How do you hold on to a protein surface that is greasy in the middle and charged around the edges? That is the problem posed by this site on nucleoside 2-deoxyribosyltransferase from Rhodococcus. Its helices display aliphatic and aromatic side chains, with acidic groups among them and arginines on the neighboring loops. A binder has to cover the hydrocarbon while accommodating the charges.

Here is the target: MANMRRAFVSLPITENLGSDGTFRPEMKEFYSTSIEAIKSLGLEVESPVLNENWGSVKLPVTEFVQFDIDAITRSDLLAVITFTRLSNDIYLEIGYAAGLGKSILIIAPHSCRTTYMINGLAEAGNLNIVRFDSSDEVPRLLVSSIRTMSRPRSTGRRVANS

And here is our starting design, a helical minibinder of 87 residues: MRDRDRDRDREREIEEEMDQLLISFAMRLPKFPPRFGPDDMRYFYMKLFEALSKANGSKSFEEIIEKFKKIFREFREFERKYRDRRR

Structure prediction before any mutation:
Amino acid sequence: MANMRRAFVSLPITENLGSDGTFRPEMKEFYSTSIEAIKSLGLEVESPVLNENWGSVKLPVTEFVQFDIDAITRSDLLAVITFTRLSNDIYLEIGYAAGLGKSILIIAPHSCRTTYMINGLAEAGNLNIVRFDSSDEVPRLLVSSIRTMSRPRSTGRRVANS
Amino acid sequence: MRDRDRDRDREREIEEEMDQLLISFAMRLPKFPPRFGPDDMRYFYMKLFEALSKANGSKSFEEIIEKFKKIFREFREFERKYRDRRR
């Protein structure tokens, strides 16, 4: 398996905005640390939240959509990171990435409910779900999960599971 | 109390319906190249995102679901016309 070079990071935005329309500091720190963990593996990271500078820039829906489509298309990995829930925006991004055959990783707390299609994609091997108990675990879980998903395979050793 | 339990059950039902609608539809969008042009793909993806943006201000998830169903009907009609074009 070739090394991953580019990740699209999907995360809930609206619920994390404070009264001034920008990310609450503790949530910005959590997601920034998570993004930096992905970057530490040598992956380029794209995310709507970075494009909107944590809420201080508000893009029209047309520009947001164009970025979403293009960035997911050029990515090797869709990394979904949530401290809370999977939002409808995230469902849309997961569906599009799955339709393109991208690798998909979901990092979510045990309290995050996963729904019918998410569970079906996971059972089929189309995406990976990793749960955490504490936000402090997330950088390590990201690093270990992405390494496992991108691990080079020995030539001639790829065997279809039976 | 009992109203909160009914609200949780209804919210769960809506989540499952949104999961199925959004994921299933979005999975089909990239499967139509080269016959489904990039502008057509952007149009329907944009319509979904617009409906999601308005959902944050909506008082009824049923209204949101009906908007998505309308978008899906439009997409299926367009898809049918696209397939009627000869190769």
């Amino acid at each position: 398996m070739a090394n991953m070079r580019r990740a699209f990071v999907s995360l809930p935005i609206t619920e994390n905005l404070g009264s001034d329309g920008t990310f609450r500091p503790e949530m910005k720190e959590f997601y920034s640390t998570s993004i930096e963990a992905i970057k530490s593996l040598g992956l380029e990271v794209e995310s709507p939240v970075l494009n909107e500078n944590w809420g201080s820039v508000k893009l029209p829906v047309t520009e947001f959509v164009q970025f979403d489509i293009d960035a997911i298309t050029r990515s090797d990995l869709l990394a979904v990171i949530t401290f809370t829930r999977l939002s409808n925006d995230i469902y849309l991004e997961i569906g599009y990435a799955a339709g393109l055959g991208k690798s998909i990783l979901i990092i979510a707390p045990h309290s995050c409910r996963t729904t019918y299609m998410i569970n079906g994609l996971a059972e089929a091997g189309n995406l990976n779900i990793v749960r955490f108990d504490s936000s402090d675990e997330v950088p390590r879980l990201l690093v270990s999960s992405i390494r496992t998903m991108s691990r080079p395979r020995s030539t001639g050793r790829r065997v279809a599971n039976s | 109390m009992r109203d909160r339990d009914r609200d949780r059950d209804r919210e769960r039902e809506i989540e499952e319906e949104m999961d199925q609608l959004l994921i299933s539809f979005a999975m089909r969008l990239p499967k139509f190249p080269p016959r489904f042009g990039p502008d057509d793909m952007r149009y329907f993806y944009m319509k979904l995102f617009e409906a999601l943006s308005k959902a944050n201000g909506s008082k009824s998830f049923e209204e949101i679901i009906e908007k998505f169903k309308k978008i899906f009907r439009e997409f299926r009609e367009f898809e049918r016309k696209y397939r009627d074009r000869r190769r």

Every structure and every change in binding that follows comes from prediction, with nothing measured.

At the outset, the binder's first helix runs from the target loops carrying R85 and R113, across Y91 and L92, to Y96 and L100. Its second helix lies against the target stretch from V61 to I69 and also reaches L92. Each trial mutates the best design so far, which we'll call the baseline.

## Trial 1: F49A and S53Q

As far as binding the target goes, the pair F49A and S53Q is predicted to be beneficial. In the binder's second helix, F49 rests against target V61, F64 and V65, whereas alanine only grazes V61, V65 and L92. S53 has no lasting contact, and glutamine just reaches target V61.

So we give up packing and come out ahead, which the contacts don't readily explain. Perhaps the ring crowds this spot, but we can't separate the two mutations. Both enter the baseline.

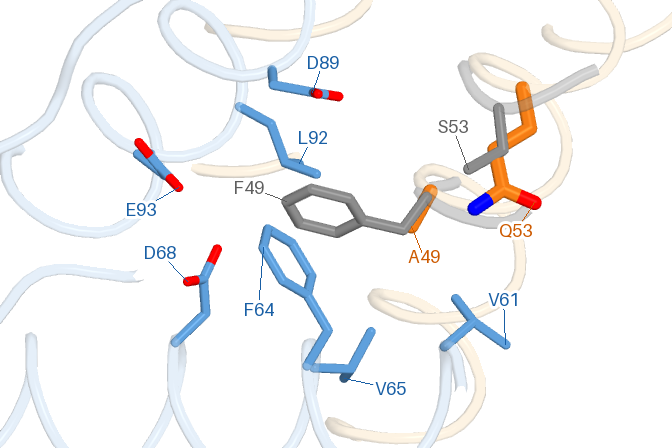
F49A and S53Q near target V61, F64 and V65, with old side chains in gray, new ones in orange and target residues in blue. Only one of the repeated predictions is pictured each time, with dashes for its possible hydrogen bonds; the discussion ignores those that don't recur across predictions.

## Trial 2: L22A

Carrying L22A, the modelled complex appears less stable than the baseline. L22, in the first helix, lies against target N88 and Y91. Alanine keeps no steady hold on the target, and binder L52 also loses touch with target D89. A methyl group is probably too short to fill this space, so we keep leucine.

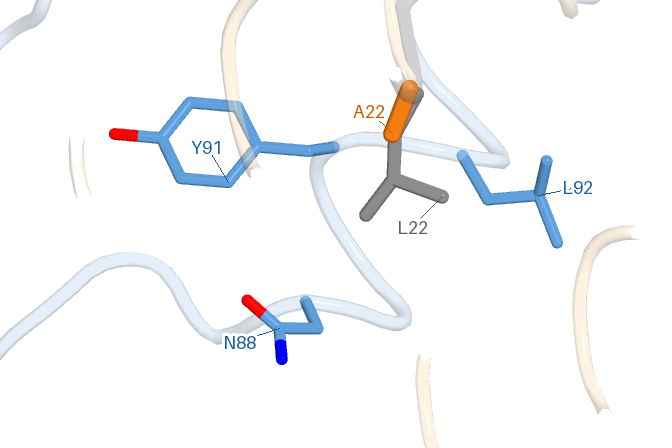
L22A beside target N88, Y91 and L92.

## Trial 3: I23V and Y45F

Let's talk about I23V with Y45F. Together they badly hurt predicted binding. In the baseline, first-helix I23 sits against target Y91, M117 and I118. Second-helix Y45 nestles among target V65, D68, I69, L92 and Y96, and hydrogen bonds to D68.

The variant can't be placed reliably on the target, so we have no new contacts to inspect. The shorter branch, the missing hydroxyl or both could be responsible. Neither mutation is kept.

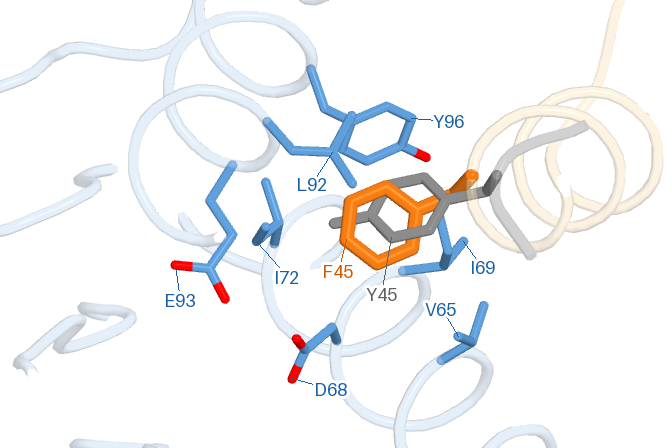
Y45F among target V65, D68, I69, L92 and Y96.

## Trial 4: Y45R

It seems from the prediction that the Y45R variant binds the target far less strongly than the baseline. Again no trustworthy arrangement emerges, but now a single mutation is responsible. You might expect arginine to pair with target D68. Yet the surroundings, V65, I69, L92 and Y96, are largely hydrophobic, and a flexible, charged chain is probably a poor substitute for a ring there. Tyrosine stays.

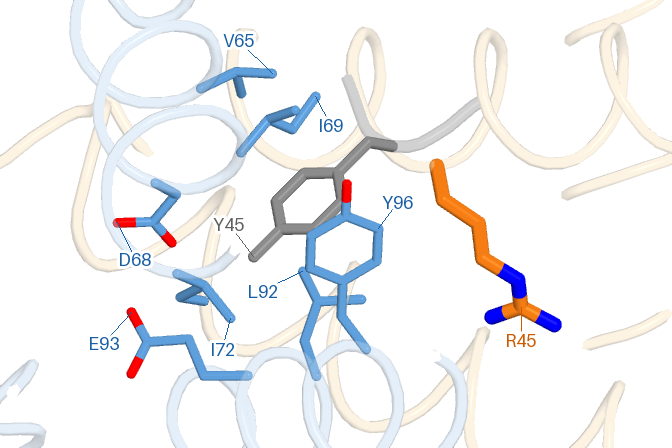
Y45R, laid onto the earlier design's pose, with target V65, D68, I69, L92 and Y96.

## Trial 5: P30G

For predicted binding, P30G is beneficial. Proline, late in the first helix, presses on target Y96, G99 and L100, while glycine merely brushes them. Elsewhere, binder M46 gains contact with target T62, and binder E15 and M27 let go of target T115 and L121, respectively.

Those contacts offer no clear explanation. Proline restricts the backbone and lacks an amide hydrogen, so removing it may let the helix settle more comfortably. We carry glycine forward.

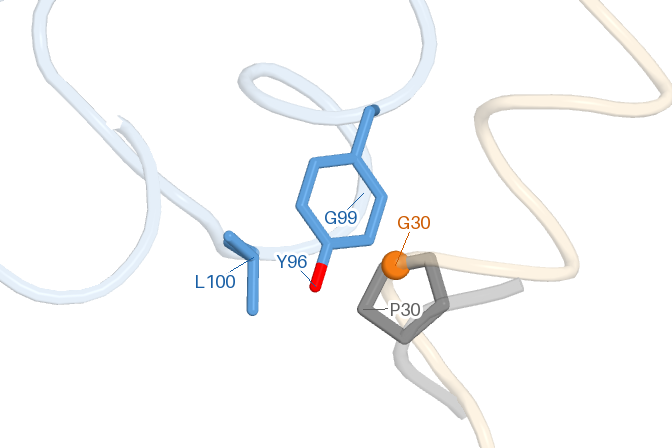
P30G next to target Y96, G99 and L100.

## Trial 6: D19K

With D19K, the computed complex appears more stable than the baseline. This first-helix aspartate touches target T115 and M117, hydrogen bonding to T115 and to the M117 backbone. Lysine gives up those bonds and lies along target Y91 and T115.

Binder M27 also recovers target L121, although binder E15 and E16 lose their salt bridges to target R113, and binder Y45 loses its packing against target D68. Lysine's long hydrocarbon stem may suit the aromatic Y91 well enough to offset the losses. D19K joins the baseline.

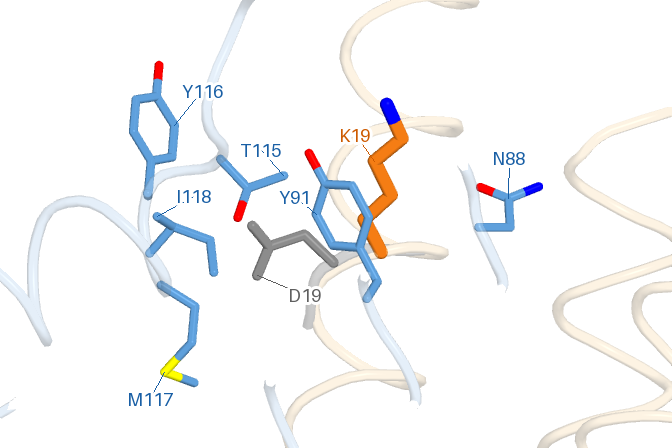
D19K with target Y91, T115 and M117.

## Trial 7: M18I

Now consider M18I. It is predicted to hurt binding severely. Methionine and isoleucine alike only skim target N88 from the first helix, so the direct contacts don't explain it.

Farther off, binder L22 loses target Y91 and L92, even as binder E16 regains target R113 and binder Y45 regains target D68. Isoleucine branches close to the backbone and may shift the helix, pulling L22 out of place. We stay with methionine.

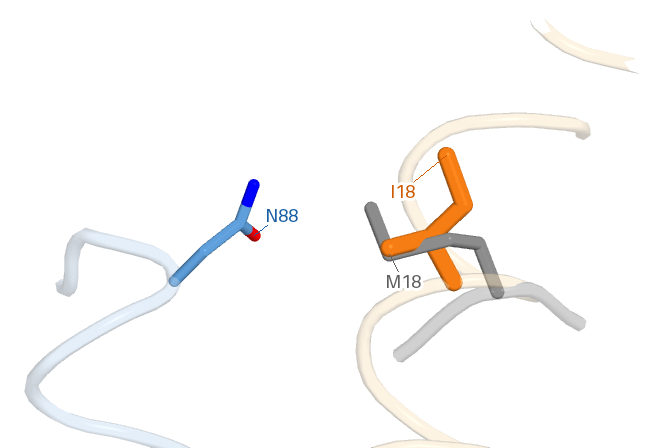
M18I near target N88.

## Trial 8: Q20D, P34K and A55N

The variant with Q20D, P34K and A55N seems, in the model, to bind more strongly than the baseline. First-helix Q20 touches target M117 and hydrogen bonds to its backbone. Aspartate preserves that and adds packing and a hydrogen bond with target T115. Binder position 34 has no steady contact before or after, and loop position 55 goes from none to a light touch on target N88.

Meanwhile, binder E16 pairs with target R113 and binder K19 bonds to the target's L86 backbone, while binder R42 loses its salt bridge to target D70. Notice that D20 now does much of what D19 once did. That is a plausible source of the gain, though nothing isolates it. All three mutations go forward.

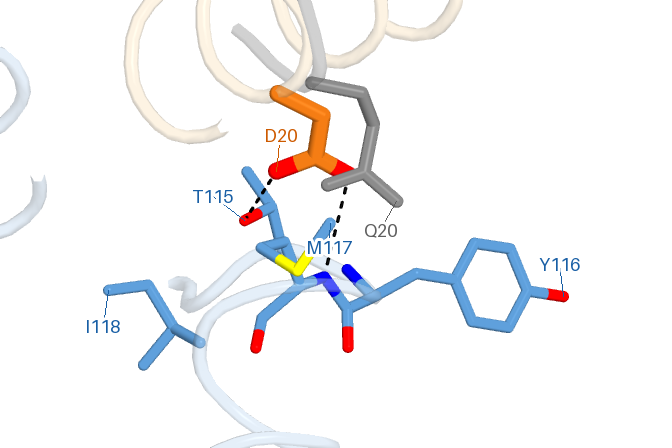
Q20D facing target T115, Y116, M117 and I118.

## Trial 9: M27V and E62D

As far as predicted binding goes, M27V with E62D is neutral. In the first helix, valine retains methionine's packing and backbone hydrogen bond with target G95, but no longer reaches A98 or L121. Binder I23 picks up L121, which may compensate, and contacts shuffle at binder K19 and L22. Position 62, in the third helix, stays clear of the target either way. The baseline is unchanged.

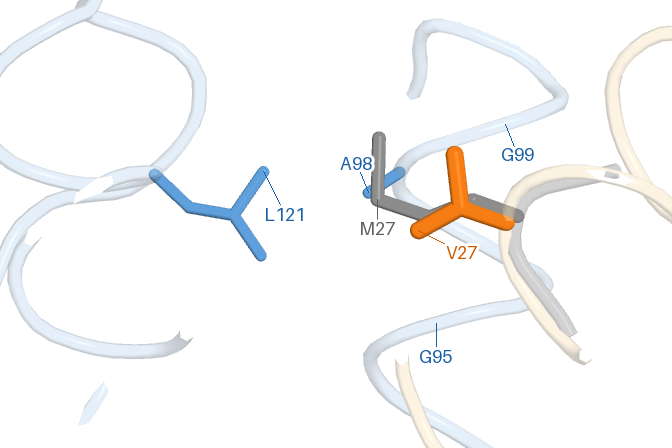
M27V against target G95, A98, G99 and L121.

## Trial 10: E50R

Carrying E50R, the modelled complex appears about as stable as the baseline. We have reversed a charge in the second helix, yet both side chains lean on target V61. That contact probably needs only the hydrocarbon stem they have in common. Glutamate remains.

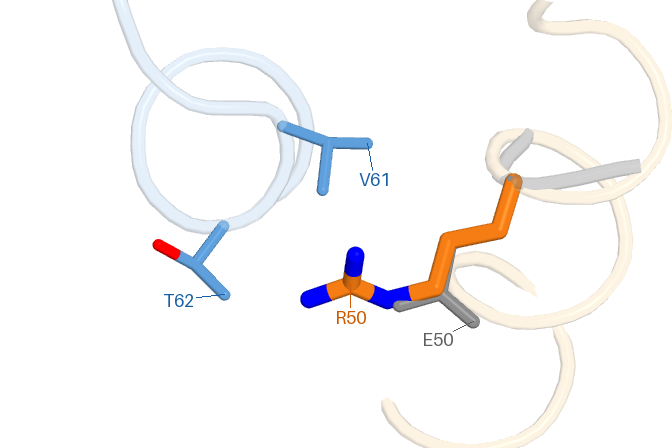
E50R beside target V61 and T62.

## Trial 11: P33A and R83K

Let's turn to P33A and R83K. They help binding in the prediction. Near the end of the first helix, P33 makes no lasting contact, but alanine settles onto target Y96. Third-helix position 83 doesn't engage the target with either residue.

Nearby, binder L29 gains target Y96, binder K31 forms a backbone hydrogen bond with target G99, and binder K34 meets target L100. Binder M41, however, releases target I69 and Y96. The gains cluster around position 33, suggesting that losing proline lets this segment fit more closely, though P33A isn't tested alone. We keep both.

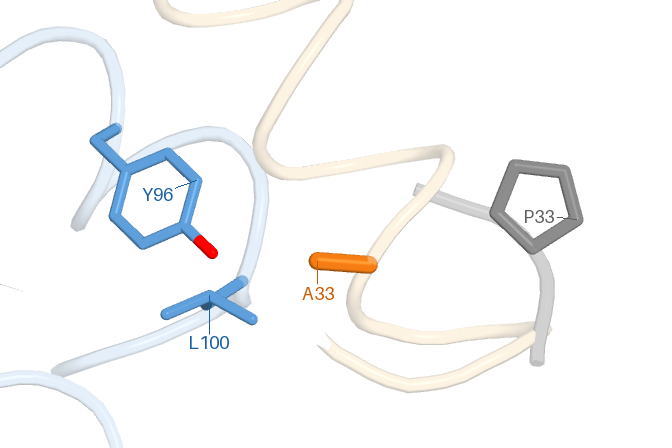
P33A near target Y96 and L100, with the old binder laid onto the new pose.

## Trial 12: L29F and L48F

It seems that the L29F and L48F variant, as modelled, binds far less strongly than the baseline. First-helix position 29 still contacts target Y96, but second-helix position 48 goes from packing against target L92 to scarcely reaching it. Binder A33 and K34 also lose target Y96 and L100.

Binder K19 does move away from the like charge of target R85, apparently to little avail. One or both rings may be too bulky for the helices to seat properly. Both leucines stay.

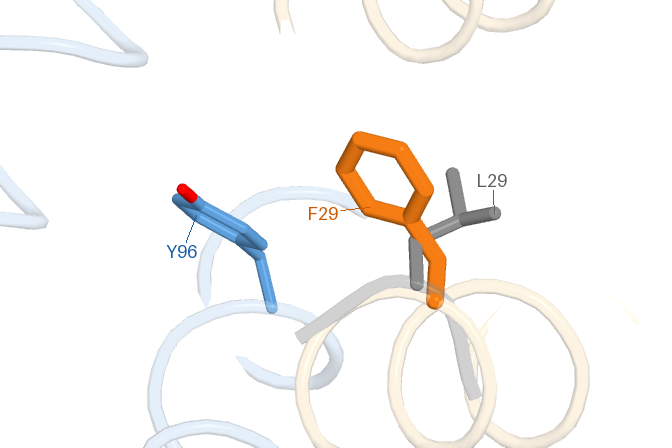
L29F alongside target Y96.

## Trial 13: E15R, E16D and L48V

For binding the target, the combination of E15R, E16D and L48V is computed to be detrimental. First-helix E15 forms a salt bridge with target R85, while arginine finds no stable partner. Binder position 16 retains target R113 and T115, and position 48 retains target L92. Some packing is gained elsewhere, though binder Y45 slips off target D68.

The natural suspect is the positive charge introduced near R85, but the other mutations may contribute. We adopt none of them.

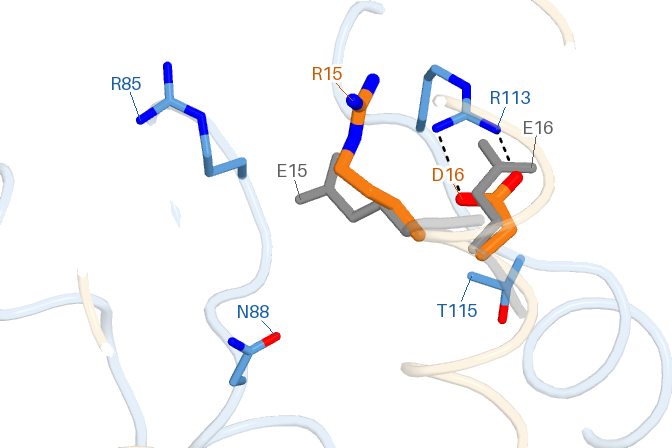
E15R and E16D with target R85, N88, R113 and T115.

## Trial 14: E16D, I23A and R42A

With E16D, I23A and R42A, the predicted complex appears about as stable as the baseline. D16 again preserves the salt bridge to target R113. Binder I23 spans target Y91, I94, G95, M117 and I118, whereas alanine holds only Y91 and M117. In the second helix, R42A trades packing on target I69 and a salt bridge with D70, present again in this baseline, for glancing contacts with V65, Q66 and I69.

Binder K19 loses target T115, but binder L22, S24 and A26 gain target N88, M117 and Y96, respectively, perhaps balancing the losses. The baseline stands.

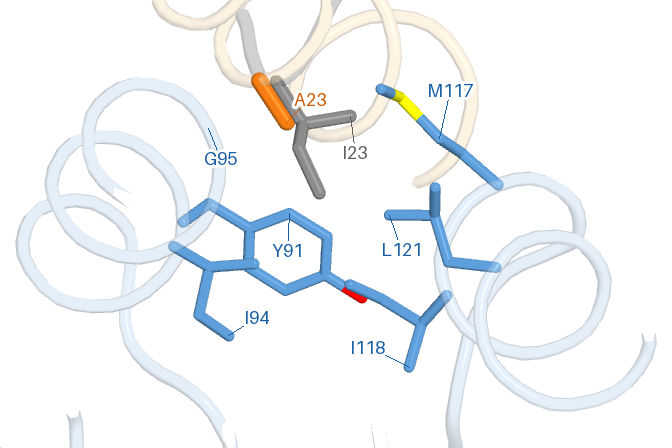
I23A amid target Y91, I94, G95, M117 and I118.

## Trial 15: I23A

Let's take I23A by itself. It leaves predicted binding essentially unchanged. Alanine again holds target Y91 and M117, and the same neighbors adjust in the same way, so that rearrangement needs only I23A.

This suggests that E16D and R42A together had little net effect. It also casts suspicion on Y45F in trial 3, although valine is not alanine and the baseline has since changed. We retain isoleucine.

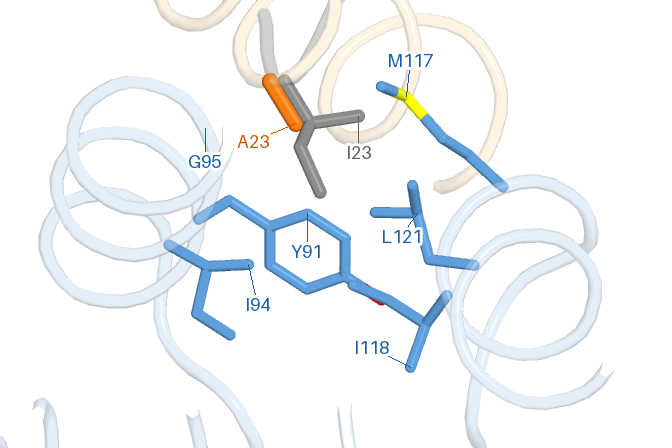
I23A with target Y91, M117, I118 and L121.

## Trial 16: D5E

The D5E variant is expected to bind about as strongly as the baseline. Near the start of the first helix, neither acid makes steady contact with the target, so the extra methylene presumably has nothing to act on. Aspartate stays.

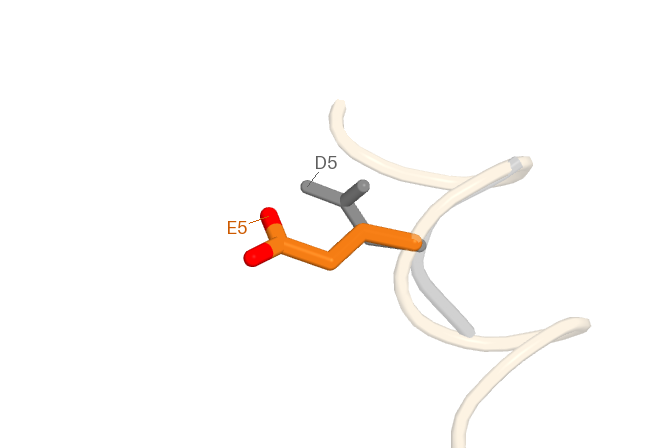
D5E, with no target residue close enough to be drawn.

## What the predictions favor

The best design overall comes from trial 11 and carries D19K, Q20D, P30G, P33A, P34K, F49A, S53Q, A55N and R83K. It is predicted to bind far better than the start, and its interface is modelled with confidence.

Here is its sequence: MRDRDRDRDREREIEEEMKDLLISFAMRLGKFAKRFGPDDMRYFYMKLAEALQKNNGSKSFEEIIEKFKKIFREFREFERKYKDRRR

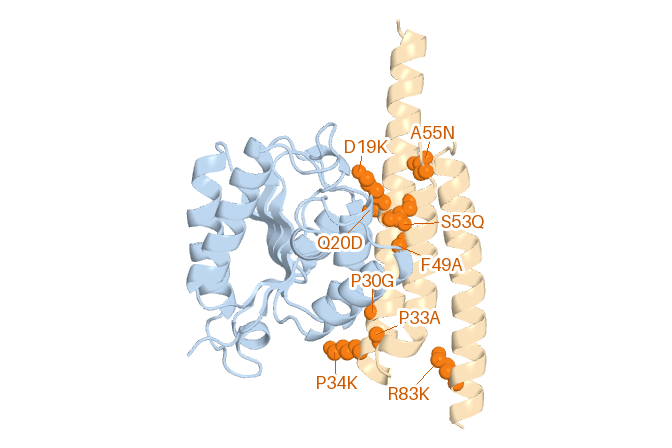
The whole final complex, with the target in pale blue, the binder in pale orange and side chains that differ from the start as orange spheres.

So what does this target want? In the middle, the predictions favor hydrophobic side chains that fit: binder Y45 among target V65, I69, L92 and Y96, and binder L22 against target Y91 and L92. More bulk isn't automatically better. Alanine at binder position 49 does well alongside Q53, and positions 23 and 27 tolerate smaller residues. Near target Y96 to L100, they favor small residues in place of the binder's prolines at 30 and 33.

At the polar edge, the favored design places acids at 15 and 16 opposite target R85 and R113, lysine at 19 along target Y91, and aspartate at 20 bonding to target T115 and the backbone of Y116 and M117.

The predictions argue against arginine at binder position 45, alanine at 22 and isoleucine at 18. With less certainty, because these mutations came in combinations, they also advise against removing the hydroxyl of Y45, putting aromatic rings at 29 and 48, or reversing the charge at 15.